Substitutions in a nanobody designed against an acetyltransferase family protein

Target, an acetyltransferase family protein from Alphaproteobacteria: MFTAESDNQEILGFVIGKLMPALEVYNPGGLTLMIDDFCVQSENLWQSVGAKLIEETKAAAKARGATQILIVCGAHDHPKRKFLSEQNLQVASEWFVGGIA

Starting nanobody, numbered sequentially along the chain: EVQLLESGGGLVQPGGSLRLSCAASGRTFSIIILGWFRQAPGKGREFVATIFWNGPKAYYGDSVKGRFTISRDNSKNTAYLQMNSLRAEDTAVYYCAATSSVVVLIDDPDFYDYWGQGTQVTVSS

Folding the sequences together gives this model.
């Protein structure tokens, strides 16, 4: 198991995925690795720790038949969004929220 | 290391409720997620529910969503599985499981490092 921990056992990042059936509205489709929980300790760790986390999770999912990845990213998490755009991923959808006055 | 001990299993009629507990001990600070799998006779372990040890996010298996609720009390190093509207197909040995891994496929038992001994839940009229 690779580790995203420092020598003092500080967690530098983690990723939690679930395999789910194809979401019909997204391409390329197929068995999907859904990631709703993916973070790193600080923004400068996206390119190192984040890249290793996503690579390892994709490999595990691919070994189990996944052909699509879907990652949730908060609208204002600019470092994560920039990182994901550099991972050959595209924005698939956006959620808009507001009060009802 | 982490040790897990389940309790709260038993015999219940269809439509009834049970609450399972999982007491964690040892290096509990290292747990990323903790949850429940179940195994009926002759079947593999099926994902039931899991929760972040340090946050409110939970995941549920499709067969139990809406009926089961996972929660935790970190002051007691304990997680709970509230099982409502029980059905005969919920009969199984329920295992508490946890992982300290930073890469997890939540419904795959291979990603969980620590396992309890299991507690029997039997739903029978």
């Amino acid at each position: 198991m690779f580790t995203a921990e420092s020598d003092n056992q500080e967690i530098l990042g983690f990723v939690i995925g679930k395999l789910m059936p194809a979401l019909e509205v997204y391409n390329p489709g197929g068995l999907t690795l859904m990631i709703d929980d993916f973070c790193v300790q600080s923004e400068n760790l996206w390119q190192s720790v984040g890249a290793k986390l996503i690579e390892e999770t994709k490999a595990a999912a691919k070994a189990r038949g996944a052909t699509q990845i879907l990652i949730v990213c908060g609208a204002h998490d600019h470092p994560k969004r920039k990182f994901l755009s550099e991972q050959n991923l595209q924005v698939a959808s956006e959620w808009f929220v507001g009060g009802i006055a | 290391e982490v040790q897990l001990l389940e309790s709260g299993g038993g015999l219940v009629q269809p439509g009834g409720s049970l609450r399972l507990s999982c007491a964690a001990s040892g290096r509990t600070f290292s747990i990323i997620i903790l949850g429940w799998f179940r195994q009926a006779p002759g079947k593999g372990r099926e994902f039931v529910a899991t929760i972040f040890w340090n946050g409110p996010k939970a995941y549920y298996g499709d067969s139990v969503k809406g009926r089961f609720t996972i929660s935790r009390d970190n002051s007691k190093n304990t997680a709970y599985l509230q099982m409502n509207s029980l059905r005969a197909e919920d009969t199984a040995v329920y295992y508490c499981a946890a992982t300290s891994s930073v890469v997890v496929l939540i419904d795959d038992p291979d990603f969980y490092d620590y396992w309890g001994q299991g507690t029997q839940v039997t739903v029978s009229s």

All structures and effects on binding described here are computed, not measured, and may be mistaken.

Step 1 makes F52L in CDR2 and V102T in CDR3, for a predicted gain over the starting design. L52 still rests against target F14 and I16 but no longer reaches D37. T102 gives up valine's contacts with target F2, A4 and L53 and lies against G13 and F14, keeping the backbone hydrogen bond to V15. The contacts do not explain the gain, and neither substitution can be credited alone. Both are carried forward in this design, which becomes the reference.

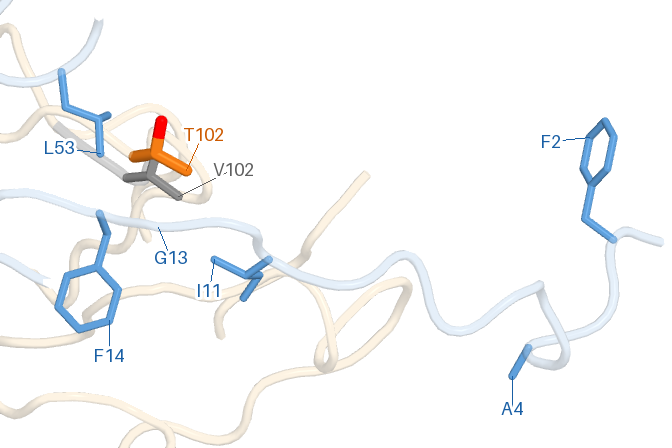
V102T, with the old side chain in gray, the new one in orange and target residues, including F2, G13, F14 and L53, in blue. The close-ups each come from a single predicted structure, whose polar contacts are dashed; only those that persist from model to model count as bonds in the text.

Step 2 combines L52F, A58P and D107N, and the result is less likely to bind, by the model. F52 regains contact with target D37, and N107 hydrogen-bonds to the backbone of target L19, while P58 stays off the interface. Binder V103 and I106 lose hydrophobic contacts with target L53 and I16, respectively. Proline may strain CDR2, but the cause is not isolated.

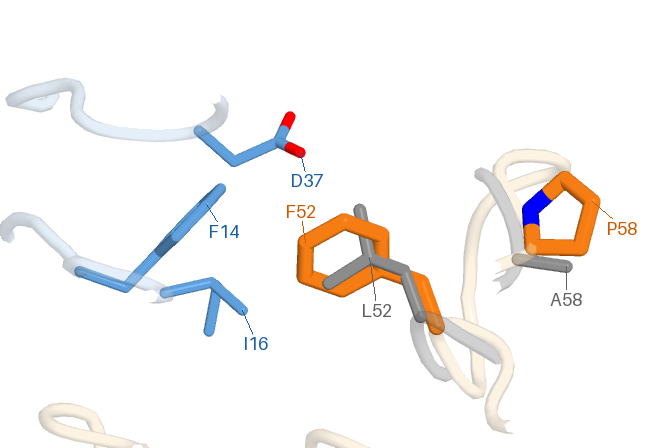
L52F and A58P with target F14, I16 and D37.

Step 3, with F29S and I33F in CDR1 plus L52F, is expected to be a much weaker binder. S29 loses a marginal contact with target N8. F33 settles against target I16, which isoleucine only grazed, while F52 has no steady hold on the target. The two new rings may compete for the same hydrophobic patch.

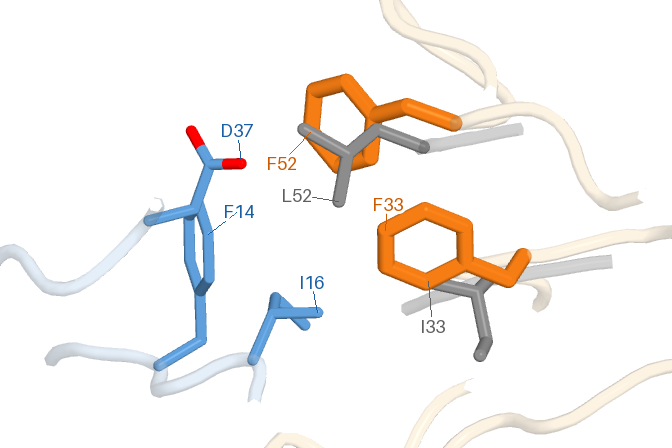
L52F and I33F with target F14, I16 and D37.

In step 4, the CDR3 substitutions L105I, I106R and F111Y leave predicted binding about the same. I105 exchanges leucine's contacts with target G17, A60 and R64 for L33, and Y111 only brushes A60 and R64. R106 keeps the contacts with target I16 and K18 and the backbone bond to G17, and adds a salt bridge to D36. Binder K57 loses its own bridge to D36, so the charge pair is handed over. The reference is unchanged.

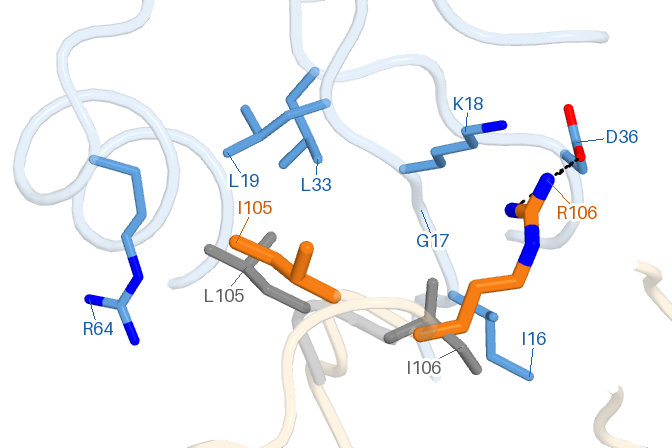
L105I and I106R with target I16, K18, L33, D36 and R64.

Step 5 pairs I33L with L105I and brings no appreciable predicted change. L33 of the binder meets target I16 more fully, while binder L52 loses it. I105 sits against target L19, L33 and A60 in place of G17 and R64. These swaps between hydrophobic isomers appear to redistribute contact without improving it, and neither is kept.

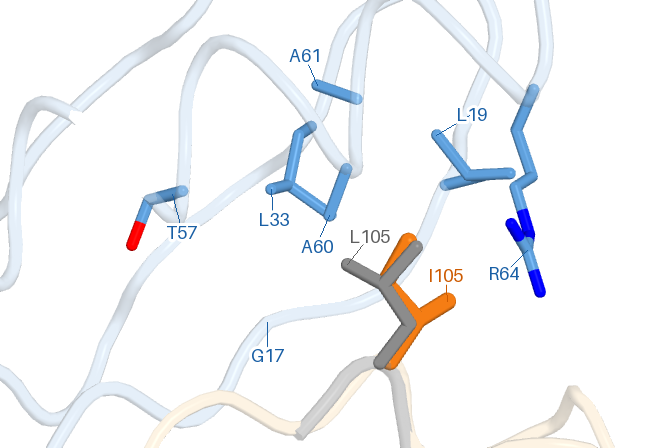
L105I with target G17, L19, L33, A60 and R64.

Step 6 introduces V103P and D108T, at a large predicted loss. P103 still touches E56 and T57 on the target helix but loses V15 and L53. T108 lies against target R64 without the salt bridge that aspartate made, although binder D110 forms one. Proline lacks an amide hydrogen and restricts the backbone, so it may distort the stretch of CDR3 that pairs with the target strand.

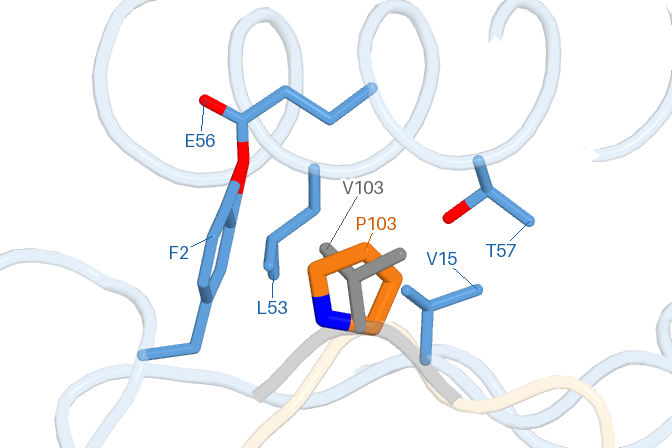
V103P with target V15, L53, E56 and T57.

The step 7 variant, R27S with F111I, is expected to be a weaker binder. Position 27 in CDR1 has no steady target contact before or after. F111 rested on target A60, whereas I111 only skims R64, suggesting that the shorter, branched side chain cannot cover the helix as the ring does. An indirect effect of R27S remains possible.

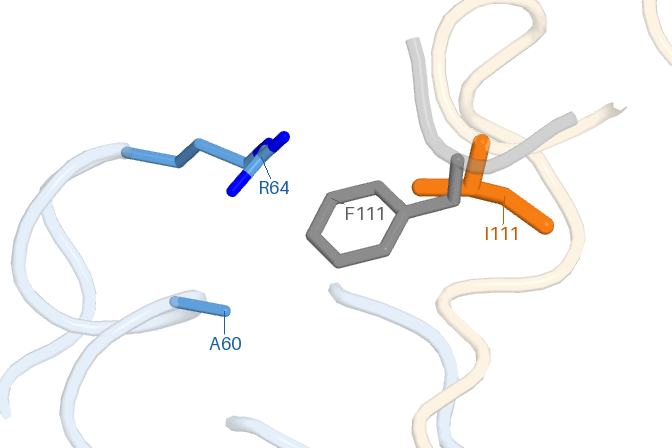
F111I with target A60 and R64.

Step 8 makes Y59N, L105A and D108S, and the design is far less likely to bind, by the model. No reliable complex emerges, so only the old contacts can be read. In the reference, Y59 in CDR2 covers target I16 and hydrogen-bonds to D37, L105 lies against G17, A60 and R64, and D108 pairs with R64. Removing hydrophobic bulk and charge together probably leaves too little to anchor the nanobody.

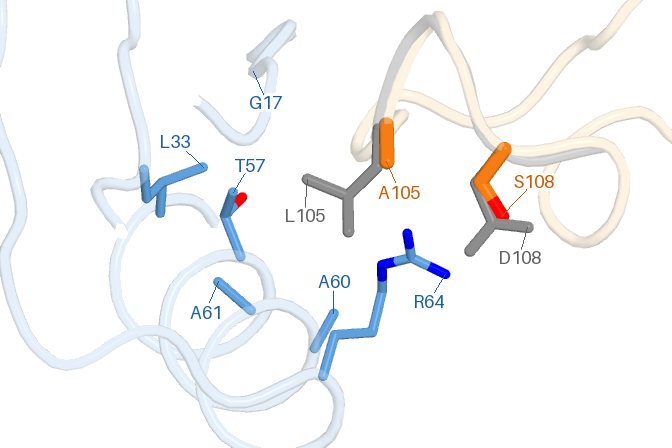
L105A and D108S, laid onto the reference pose, with target G17, L33, A60 and R64.

In step 9, R27N and F111M give a predicted loss. N27 stays clear of the target, and M111 loses the contact with A60 without finding another. As in step 7, both positions change together, but the result again suggests that a flat ring suits this helix surface better than an aliphatic chain.

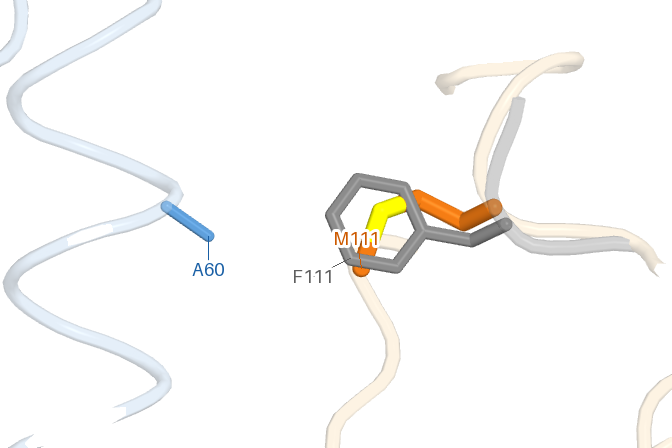
F111M with target A60.

With T102W and D108A, step 10 is less likely to bind, by the model. W102 keeps the backbone bond to target V15 and spreads over T3, A4, I11, L12 and F14. A108 cannot form the salt bridge to target R64, although binder D110 picks one up. Either the bulk at 102 or the missing charge at 108 could be responsible, and the broader contact does not rescue the design.

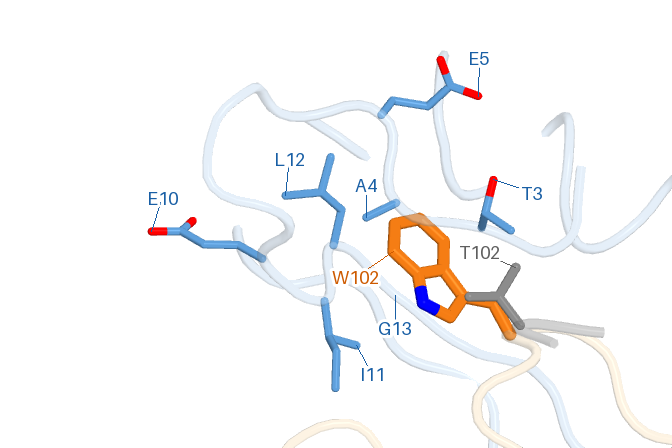
T102W with target T3, A4, I11 and L12.

Step 11 combines Y59A and L105I into what is expected to be a weaker binder. A59 loses both the contact with target I16 and the hydrogen bond to D37, while I105 moves to target L19 and L33. Since L105I appears in the neutral steps 4 and 5, removal of the tyrosine is the likelier cause.

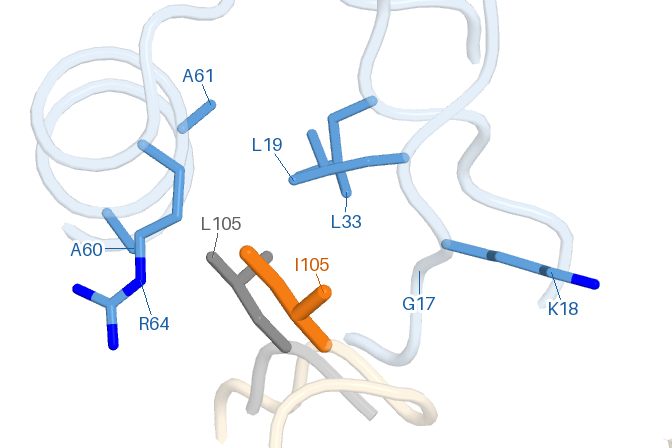
L105I with target G17, L19, L33, A60 and R64.

A predicted loss follows I32L, V103L and D108S in step 12. L32 in CDR1 lets go of target I11 and F14, and binder L52 also loses F14. L103 keeps the same partners as valine. S108 hydrogen-bonds to target R64 in place of the salt bridge, and binder D110 gains a bridge there. Reduced cover of the hydrophobic patch around F14 is a plausible contributor.

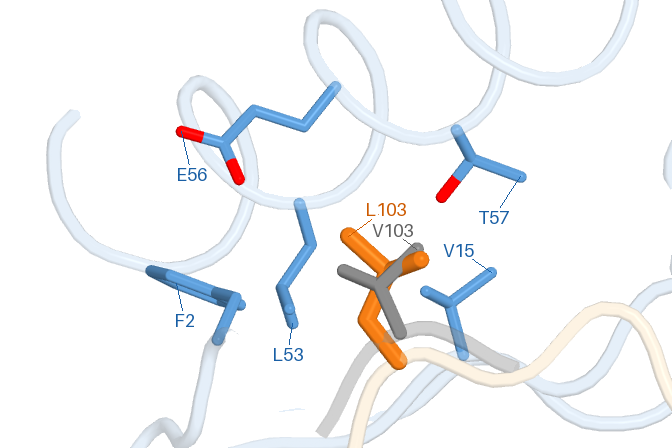
V103L with target V15, L53, E56 and T57.

Step 13 makes L105G and F111L, with a large predicted loss. The model cannot place the nanobody with any certainty. Both original side chains rest on target A60, and L105 also meets G17 and R64. Glycine removes that side chain and loosens the backbone, which, together with the lost ring, may release CDR3 from the helix.

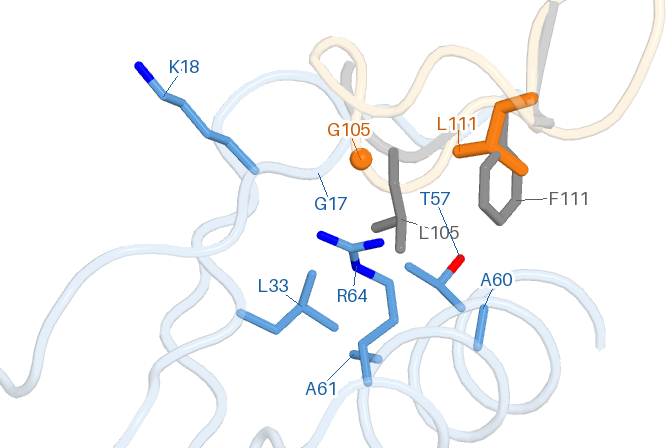
L105G and F111L, laid onto the reference pose, with target G17, A60 and R64.

Step 14, with S101L, L105I and I106R, is expected to be a stronger binder. I105 shifts to the hydrophobic target residues L19 and L33. R106 retains isoleucine's contacts and bridges to target D36, while binder K57 moves to D37 and binder D110 pairs with R64. Both target aspartates now have a positive partner, which may explain the gain. L101 has no steady target contact. The neutral step 4 shares L105I and I106R, so adding L101, keeping F111, or both appear to matter. All three substitutions are carried into the new reference.

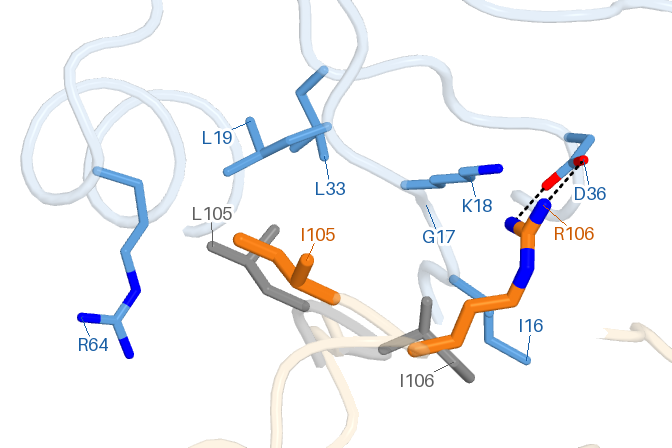
L105I and I106R with target I16, K18, L19, L33 and D36.

Step 15 introduces Y59W, T102I and V104I, and predicted binding holds level. W59 still covers target I16 and hydrogen-bonds to D36 instead of D37. I102 reaches target F2, A4 and L53, as the original valine did, and I104 keeps the backbone bonds to V15 and G17. These conservative shapes seem tolerated as a set, but the reference stays.

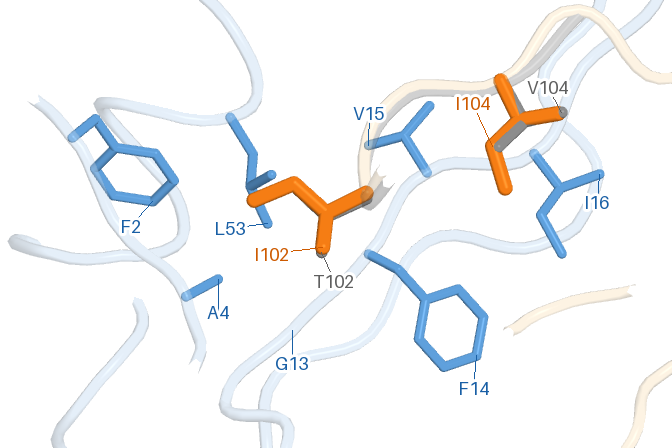
T102I and V104I with target F2, A4, F14, V15 and L53.

T102W, V104Y and F111W make the step 16 design much less likely to bind, by the model. No dependable binding geometry is found. T102 and V104 supply backbone bonds to the target strand, and F111 rests on target A60 and R64, so the larger rings may crowd CDR3 out of position. T102W still allowed a complex in step 10, which casts suspicion on the other substitutions or the combination.

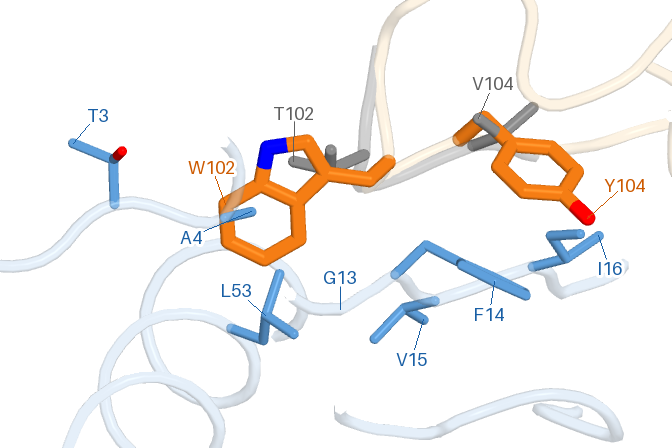
T102W and V104Y, laid onto the reference pose, with target A4, F14, V15 and I16.

Step 17 makes K57H and D108Q, with essentially no predicted change. Salt bridges give way to hydrogen bonds, from H57 to target D37 and from Q108 to target R64. Polar side chains of sufficient reach seem able to stand in for these charges, perhaps because binder R106 and D110 still supply charge nearby. Neither substitution is kept.

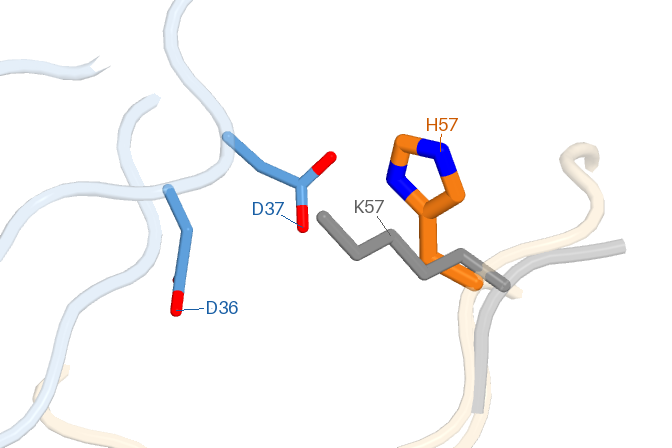
K57H and D108Q, in a view of K57H with target D36 and D37.

The best design overall is that of step 14, which carries F52L, S101L, V102T, L105I and I106R and is expected to be a stronger binder than the start.

Final nanobody: EVQLLESGGGLVQPGGSLRLSCAASGRTFSIIILGWFRQAPGKGREFVATILWNGPKAYYGDSVKGRFTISRDNSKNTAYLQMNSLRAEDTAVYYCAATSLTVVIRDDPDFYDYWGQGTQVTVSS

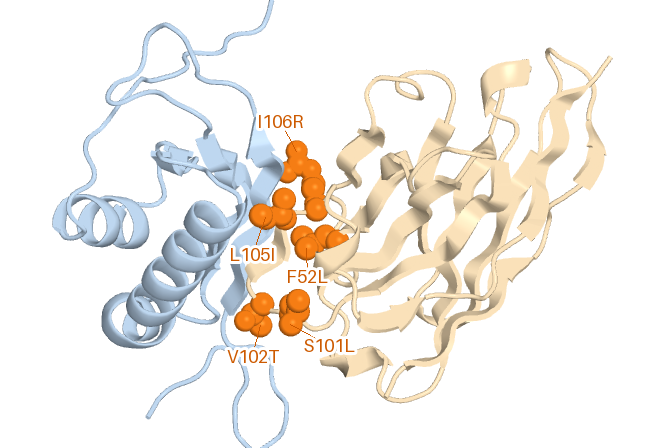
The final complex, with the target in pale blue, the nanobody in pale orange and the side chains that differ from the start as orange spheres.

The predictions favor a CDR3 that runs along the target strand, with binder positions 102, 104 and 106 making backbone hydrogen bonds to V15 and G17. They favor compact, branched side chains at 102 to 104, and isoleucine or leucine at 105, between the strand and the helix. Binder I32, I33 and L52 cover the hydrophobic target residues I11, F14 and I16, and position 59 prefers an aromatic ring that can also donate a hydrogen bond. Target D36 and D37 are best met by positive or hydrogen-bonding groups at 106 and 57, and target R64 by D110 together with aspartate or glutamine at 108. Phenylalanine at 111 suits the helix at A60.

Because the substitutions come in groups, the cautions are inferences. The predictions disfavor proline at 103, very small residues at 59 or 105, short uncharged residues at 108, aliphatic replacements at 111, a return to phenylalanine at 52, and large rings crowded into the strand-pairing segment.